A nanobody against a secreted protein from Dreissena polymorpha

A helical tryptophan is the most distinctive residue of the site on this target, a secreted protein from the zebra mussel Dreissena polymorpha. A phenylalanine follows it, and nearby strands and loops complete the surface.

Target sequence, possibly one domain of the protein: MTTIFVTVAGIVVPCEVTKTTTCFDVIRMFTSNSGNSYHAMFESTSEKEILLPMKSSVLKVITSWGAEWFRKSLVIRPVDAHTCRLASMSRAQRILLPTDSRKEGVS

Starting nanobody (VHH), 117 residues: QVQLQESGGGLVQAGGSLRLSCAASGSISISYKLGWYRQAPGKQRELVAVIFQTKTEYADSVKGRFTISRDNAKNTVYLQMDSLRPEDTAVYYCNARSYANPRIQYWGQGTQVTVSS

Co-folded model of the target and the binder:
């Protein structure tokens, strides 16, 4: 078990994961009471957000950050059904989404 | 809002040691990545060390010589600098960056470290 950190609704929370824990597993841990809402996980920096595939290993994502880990964070937030579907596809696409002023202060 | 105040800079001979402190106002709990940067005259500001929770990262030039740590009860982050070299001479800045929103960061005013041969 490894402790990682994710942002959920603006709040940073610890999460215990293994090598096989997916982004979807982590999303479910924190959004199971939100059955009418779609959620997705993003890799966030000061410049951009990248949509993470639901099947991605969360530990592999963090490990891929290498020495630049301190510039990046994991964010779970509500998304529309289209975005959730994109994250769930077997050929899931990485979408580069700019953060606007309504979301977390990227203009 | 977070305000940062560095202390502990000064003049030290090569091979010596110095401990920098950065006192933070407000909460800098698990929500912030805390770090030290330095800037020598005519050079760009560079990362020295960063800590988030228990994870640390160091610039290659300081690995094995510098140690970052934090004291949550005192709301303070430290940089222990050992085996100092003249090339470590710089203004050292404390930084706090929000994990929840990486665009949000705060800087201290800096403290001068001078290492003489």
């Amino acid at each position: 078990m490894t402790t990682i950190f994710v942002t959920v609704a603006g709040i940073v929370v610890p999460c215990e994961v293994t090598k096989t824990t997916t982004c979807f597993d982590v999303i479910r841990m924190f959004t199971s009471n939100s059955g009418n809402s779609y959620h997705a996980m993003f890799e966030s920096t000061s410049e951009k957000e990248i949509l993470l595939p639901m099947k991605s290993s969360v530990l592999k994502v963090i490990t891929s950050w290498g020495a630049e880990w301190f510039r990046k964070s994991l964010v779970i937030r509500p998304v529309d059904a289209h975005t959730c579907r994109l994250a769930s596809m077997s050929r899931a696409q990485r979408i580069l989404l700019p953060t606007d002023s309504r979301k977390e202060g990227v203009s | 809002q977070v305000q940062l105040q560095e202390s502990g800079g000064g003049l030290v001979q090569a091979g010596g040691s110095l401990r920098l402190s950065c006192a933070a106002s407000g909460s800098i709990s698990i929500s912030y990545k805390l770090g030290w940067y330095r800037q020598a005259p005519g050079k760009q500001r560079e990362l020295v060390a960063v800590i988030f929770q228990t994870k640390t990262e160091y610039a290659d030039s300081v690995k094995g010589r510098f140690t970052i740590s934090r004291d949550n009860a005192k709301n303070t982050v430290y940089l222990q600098m050992d085996s100092l070299r003249p090339e470590d001479t710089a203004v050292y800045y404390c930084n706090a960056r929000s994990y929840a929103n990486p665009r949000i960061q705060y800087w201290g005013q800096g403290t001068q470290v001078t290492v003489s041969s």

All structures and binding effects here are computed, and none of the binders has been made or assayed. Residues are numbered sequentially along each chain, without an antibody numbering scheme.

In the starting model, the binder's CDR2, CDR1 residue K33 and framework residue L47 gather around target W69 and F70. CDR3 reaches the target strands carrying F5, V12 and S73, and the loop at T45 and S46. Each trial makes one mutation in the parent sequence, meaning the best design so far, and is compared with it.

1. K55Y replaces a CDR2 lysine that lies against target W69. On this prediction, the mutation would make binding much weaker. The tyrosine still meets W69 and adds a hydrogen bond to the backbone of target T3, while binder K33 gains one to the W69 backbone. Binder E57, however, loses its hydrogen bond to W69. The rigid ring may disturb the fit around the tryptophan at a cost the new bonds cannot repay.

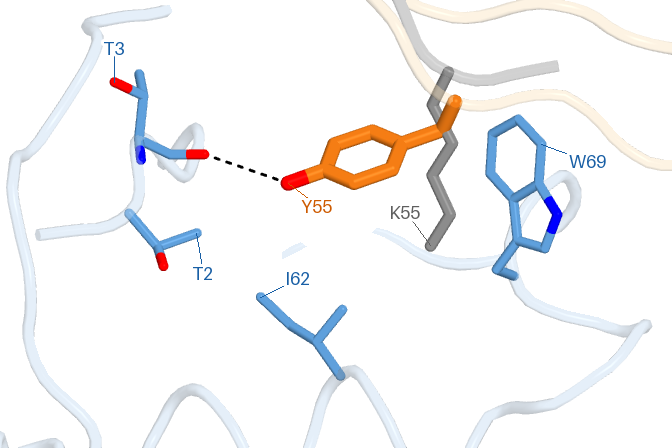
K55Y with target T2, T3, I62 and W69, showing the old side chain in gray, the new one in orange and target residues in blue. The close-ups each come from a single predicted structure, whose polar contacts are dashed; only those that persist from model to model count as bonds in the text.

2. N101D changes a CDR3 asparagine that has no lasting contact with the target. With this mutation, predicted binding goes up. The aspartate makes no lasting contact either, so the contacts do not explain the gain, although an effect on loop shape or charge balance is possible. N101D joins the parent sequence.

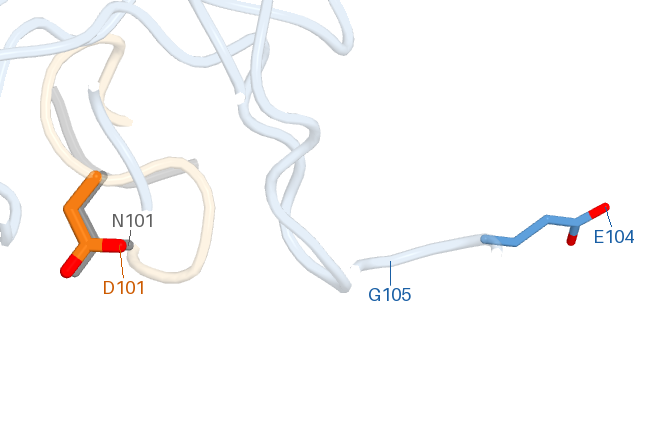
N101D with target E104 and G105.

3. K33I replaces a CDR1 lysine that rests on target F70 and hydrogen-bonds to the backbone of F70 and K72. If tested, the mutant is expected to come out ahead of the parent sequence. Isoleucine gives up the hydrogen bonds and keeps the contact with F70. A nonpolar side chain probably suits this ring better than a charged one, which is costly to withdraw from water. K33I is carried forward alongside N101D.

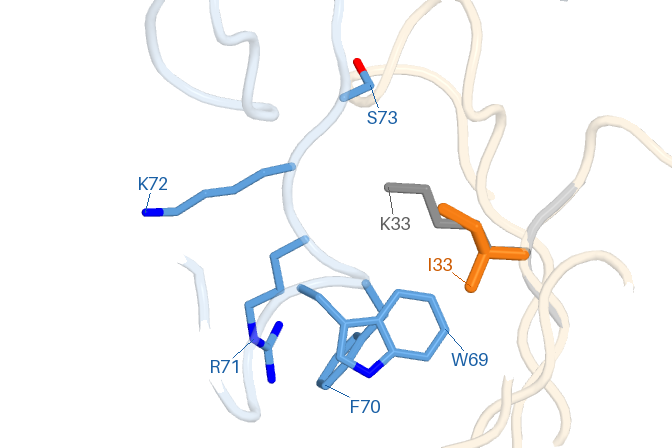
K33I with target W69, F70, R71, K72 and S73.

4. F52R alters the CDR2 phenylalanine that touches both F5 and W69 of the target. The prediction is that this would weaken binding sharply. Arginine reaches the same rings and binder I30 picks up F5, but binder I33 loses F70. A flexible, charged side chain is probably a poor substitute for a ring in this aromatic cluster.

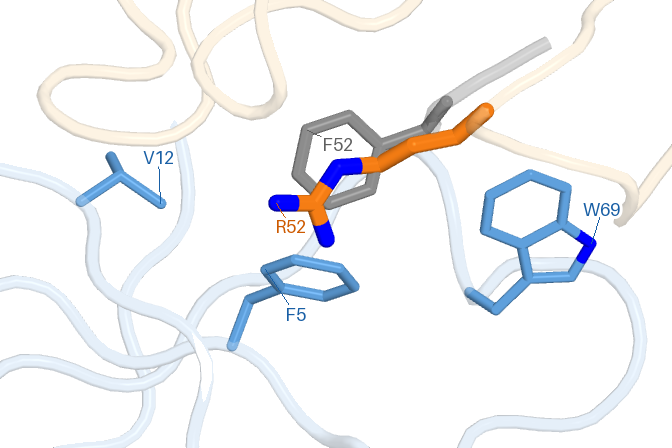
F52R with target F5, V12 and W69.

5. Q53A shortens a CDR2 glutamine that leans on target F5. When this mutation is made, modelled binding stays about where it was. Alanine still touches F5, as binder I30 now does too, which suggests that the glutamine amide adds little. The parent sequence keeps Q53.

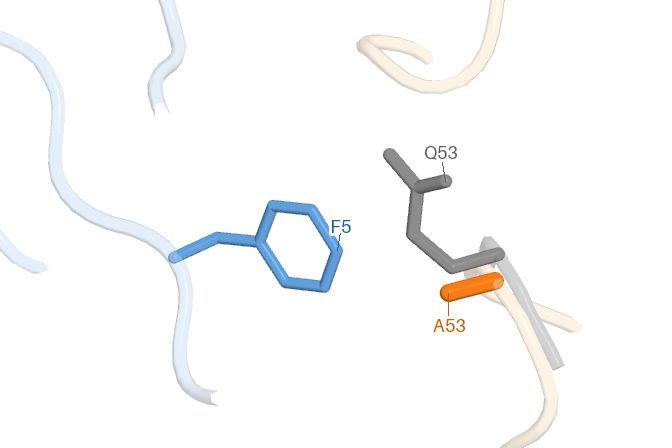
Q53A with target F5.

6. F52L puts leucine in place of the ring that spans target F5 and W69. In a test, it is predicted to fall far behind the parent sequence. Leucine holds W69 but loses F5. In CDR3, A100 settles against target T7 while Y99 loses target V6. Hydrophobicity alone appears insufficient at position 52, where the reach and flat face of phenylalanine may both matter.

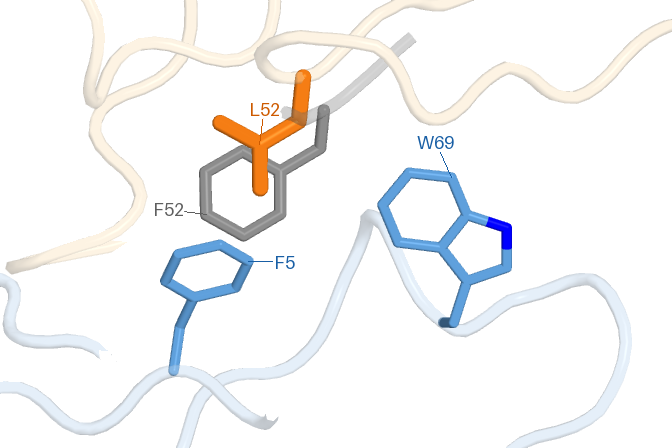
F52L with target F5 and W69.

7. Y99V replaces a CDR3 tyrosine that lies against target F5, V6, V12 and S73. Its side chain hydrogen-bonds to the backbone of F5 and L74, and its own backbone bonds to S73. On this prediction, the mutation would make little difference to binding. Valine retains only the V12 contact and the backbone bond to S73. Binder I30 gains F5 and V12 while binder S31 loses V12, so repacking by CDR1 may make up for the missing ring. Y99 stays in the parent sequence.

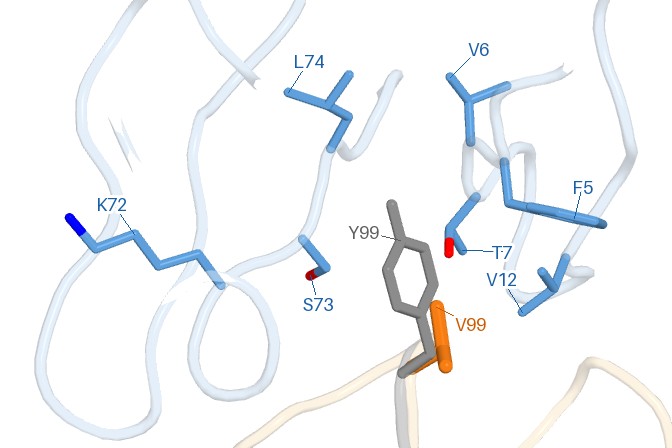
Y99V with target F5, V6, T7, V12, K72, S73 and L74.

8. Y99D places aspartate at the same position, where tyrosine sits among target F5, V6, V12 and S73. With this change, predicted binding drops steeply. The model cannot place the variant on the target with confidence, so its contacts are unknown. A short, charged side chain is probably ill suited to nonpolar neighbors and backbone carbonyls.

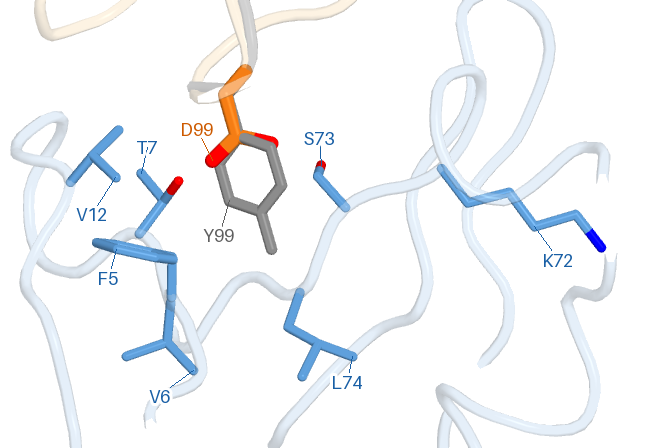
Y99D laid onto the parent's pose, with target F5, V6, V12, S73 and L74.

9. F52T exchanges the CDR2 ring touching target F5 and W69 for threonine. If tested, this variant is expected to trail the parent sequence by a wide margin. No reliable binding arrangement emerges. Threonine is small and partly polar, and would likely leave a gap between the target's rings.

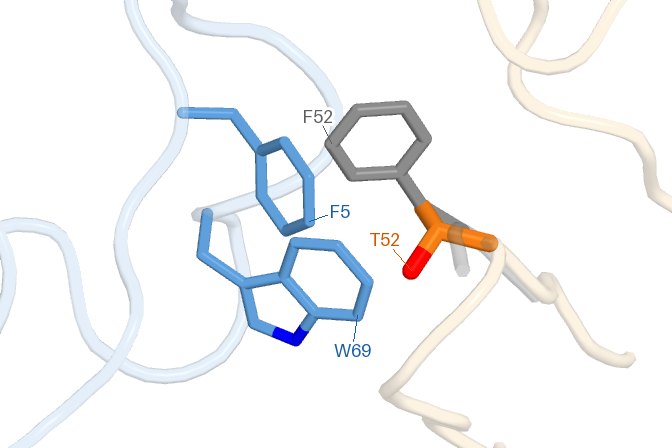
F52T laid onto the parent's pose, with target F5 and W69.

10. A100L enlarges a CDR3 alanine that only grazes target T7, G10, V12 and V75. According to the prediction, this would make binding far weaker. Leucine presses against T7, G10, I11 and V12, so the added contact brings no benefit. Its bulk may strain the loop or crowd neighboring Y99, although the contacts alone do not show this.

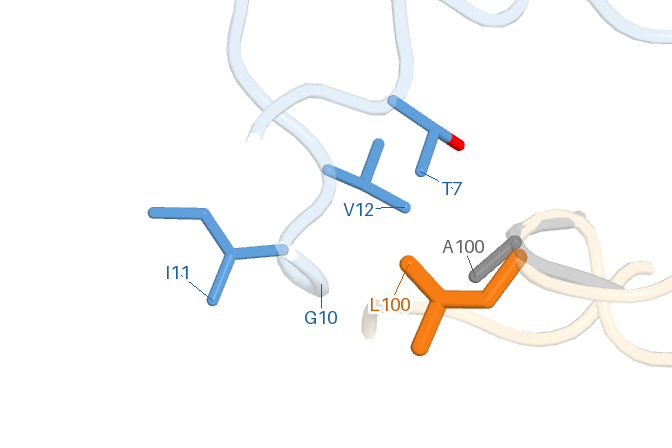
A100L with target T7, G10, I11 and V12.

11. T56I changes a CDR2 threonine that makes only glancing contact with target W69. With isoleucine here, computed binding holds roughly steady. The new side chain is just as marginal to W69, so its extra nonpolar surface probably goes unused. The mutation is not retained.

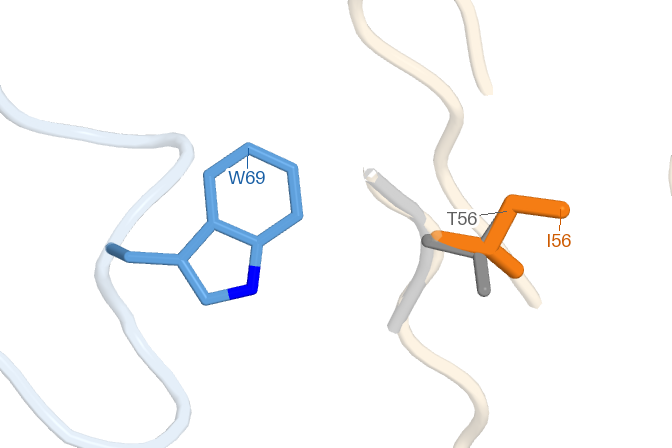
T56I with target W69.

12. F52I substitutes isoleucine for the phenylalanine bridging target F5 and W69. Put to a test, it is predicted to finish well behind the parent sequence. The model finds no dependable placement for this variant. Together with the arginine, leucine and threonine results, this suggests that the site needs the shape of the phenyl ring.

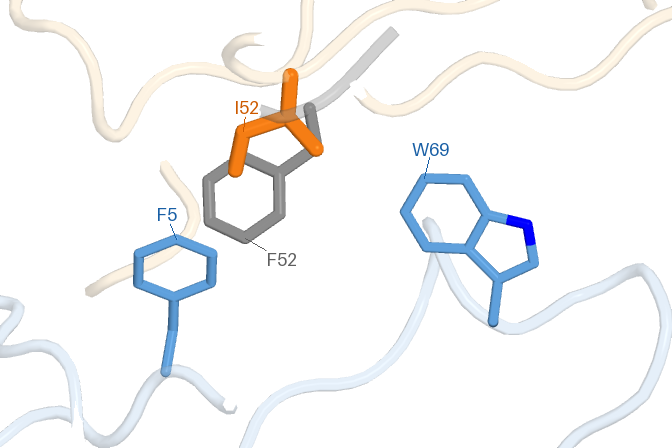
F52I with target F5 and W69.

13. R97D reverses the charge of a CDR3 arginine that sits close to the similarly charged target R71. On this prediction, the mutation would greatly weaken binding. The complex can no longer be modelled with confidence, even though aspartate might have attracted R71. The nearby charges do not explain this result. R97 may instead help to support CDR3 or its neighbors in the binder.

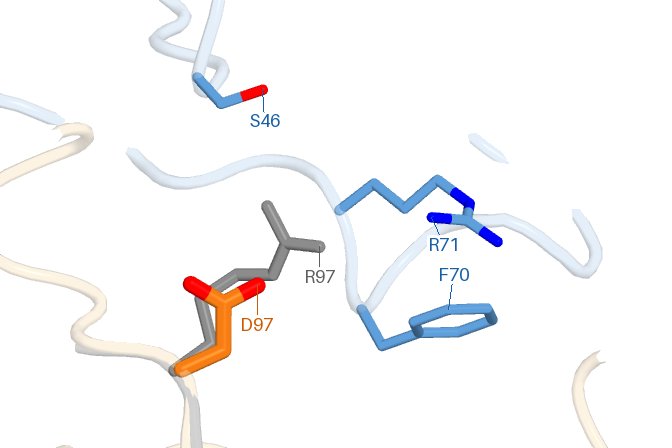
R97D laid onto the parent's pose, with target S46, F70 and R71.

14. Y99K replaces the tyrosine that contacts target F5, V6, V12 and S73 and bonds to the F5 and L74 backbone. When lysine is introduced, predicted binding goes down. It keeps V12 and S73, including the backbone bond to S73, but loses F5, V6 and L74, and its tip bonds to the backbone of target K72. Its hydrocarbon stem may stand in for part of the ring, which would explain a milder loss than with aspartate.

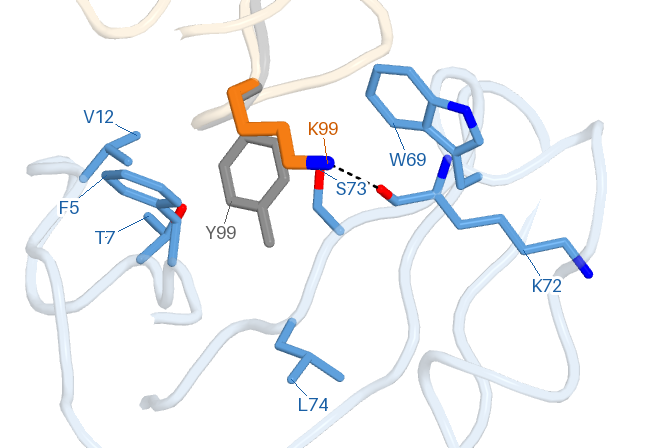
Y99K with target F5, V12, K72, S73 and L74.

15. Y99S puts serine in place of the ring whose hydroxyl reaches the backbone of target F5 and L74. If tested, it is expected to come out far behind the parent sequence. Its position on the target cannot be predicted reliably. Serine is probably too short to make the tyrosine's bonds, and it lacks the nonpolar surface that valine offers to target V12.

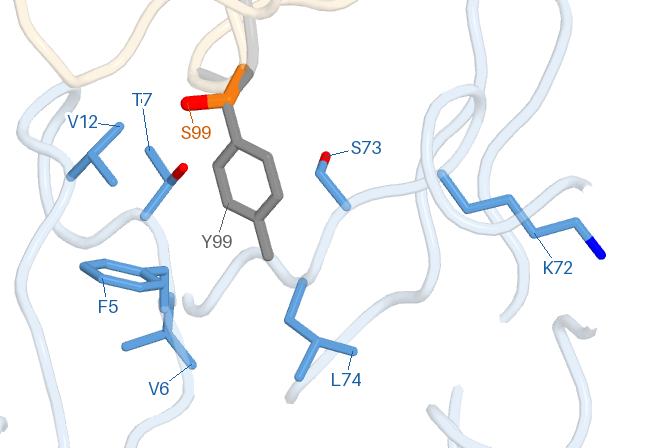
Y99S laid onto the parent's pose, with target F5, V6, V12, S73 and L74.

16. P102A replaces a CDR3 proline that rests against target S44 and T45. The model indicates that this would make binding weaker. Alanine touches T45 and S46 instead, losing S44. Proline restricts the backbone, so removing it may loosen the loop as well as shifting its contacts.

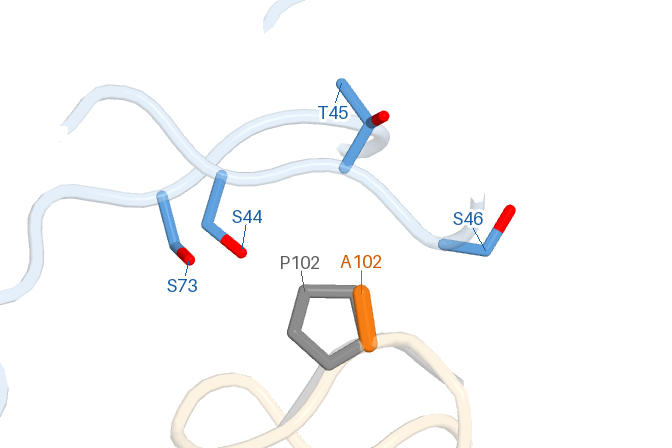
P102A with target S44, T45, S46 and S73.

17. Y99F removes only the tyrosine hydroxyl, the group that bonds to the backbone of target F5 and L74. With this mutation, predicted binding falls sharply. The ring keeps F5, V6, V12 and S73, and the backbone bond to S73 survives, but the hydroxyl's bonds are gone and binder P102 loses target S44. Since valine is tolerated, the hydroxyl seems to matter specifically when a ring fills this space. Phenylalanine may shield the target's backbone from water without offering it a partner, whereas valine stops short of it.

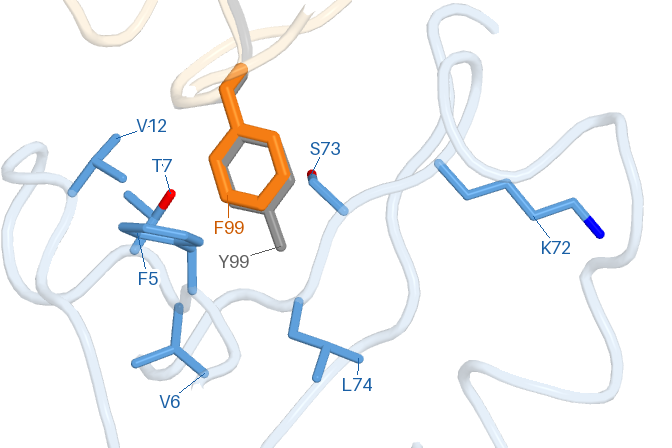
Y99F with target F5, V6, V12, S73 and L74.

18. T56N places an amide at the CDR2 position where threonine just brushes target W69. In a test, it is predicted to come out about level with the parent sequence. Asparagine likewise only brushes W69. With polar and nonpolar replacements behaving alike, this side chain appears peripheral, and T56 is kept.

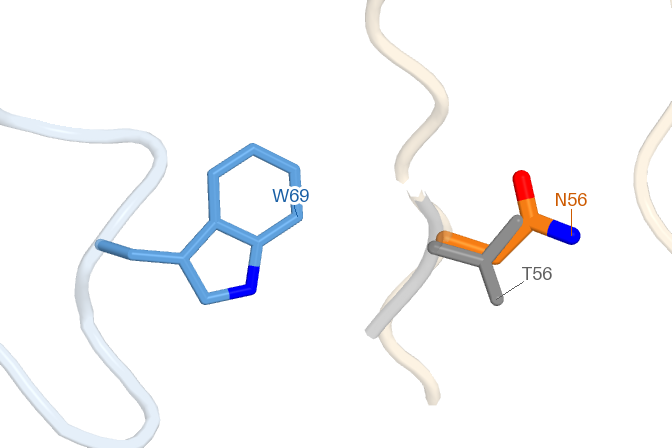
T56N with target W69.

19. S31A removes the hydroxyl from a CDR1 serine that touches target V12. On this prediction, the mutation would leave binding essentially unchanged. Alanine preserves the V12 contact, which suggests that the hydroxyl contributes little. The parent sequence keeps S31.

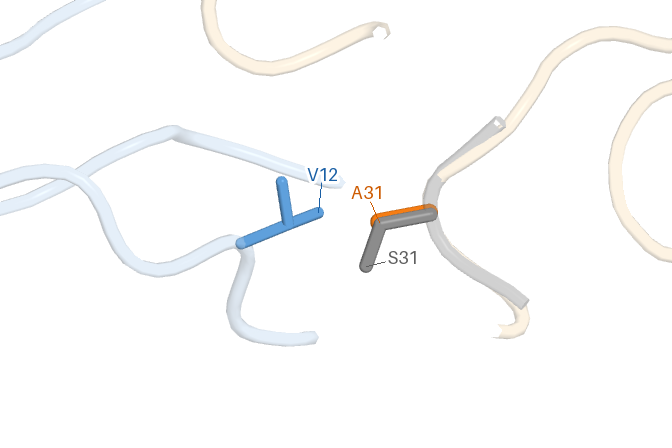
S31A with target V12.

The best design overall is the starting nanobody with N101D and K33I. Its interface is modelled with confidence, and its predicted binding is much stronger than that of the starting design.

Final sequence: QVQLQESGGGLVQAGGSLRLSCAASGSISISYILGWYRQAPGKQRELVAVIFQTKTEYADSVKGRFTISRDNAKNTVYLQMDSLRPEDTAVYYCNARSYADPRIQYWGQGTQVTVSS

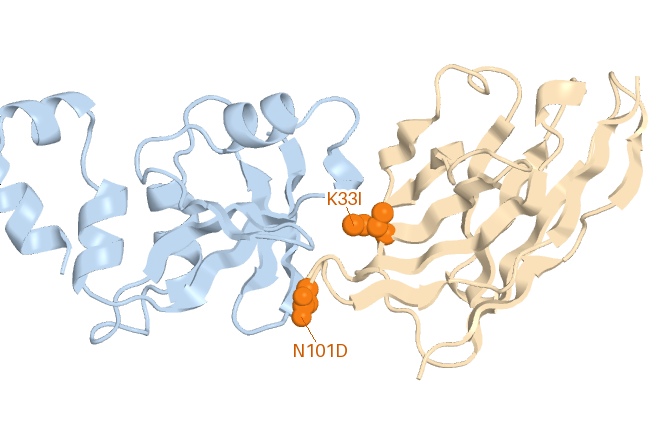
The final complex, with the target in pale blue, the binder in pale orange and the changed side chains, I33 and D101, as orange spheres.

For this target, the predictions favor a binder that covers the aromatic residues F5, W69 and F70 with well-fitted side chains. Binder position 52 prefers phenylalanine, spanning F5 and W69, to every replacement tried. Position 33 does better against F70 with nonpolar isoleucine than with lysine, despite the hydrogen bonds given up. Binder L47, V50 and E57 also line this patch, with E57 hydrogen-bonding to W69, but their importance is not tested directly. Beside W69, position 55 favors lysine over tyrosine.

In CDR3, the predictions favor tyrosine at 99, with its ring among target F5, V6, V12 and S73 and its hydroxyl bonded to the target backbone. Valine is a comparable alternative, while lysine, and especially phenylalanine, serine and aspartate, are best avoided. The loop also does best with a small alanine at 100, aspartate at 101 and proline at 102, against target S44 and T45. Positions 31, 53 and 56 tolerate the substitutions tried. Two apparently sensible changes carry large predicted penalties: enlarging A100 to leucine, which adds contact, and reversing the charge of R97 next to target R71.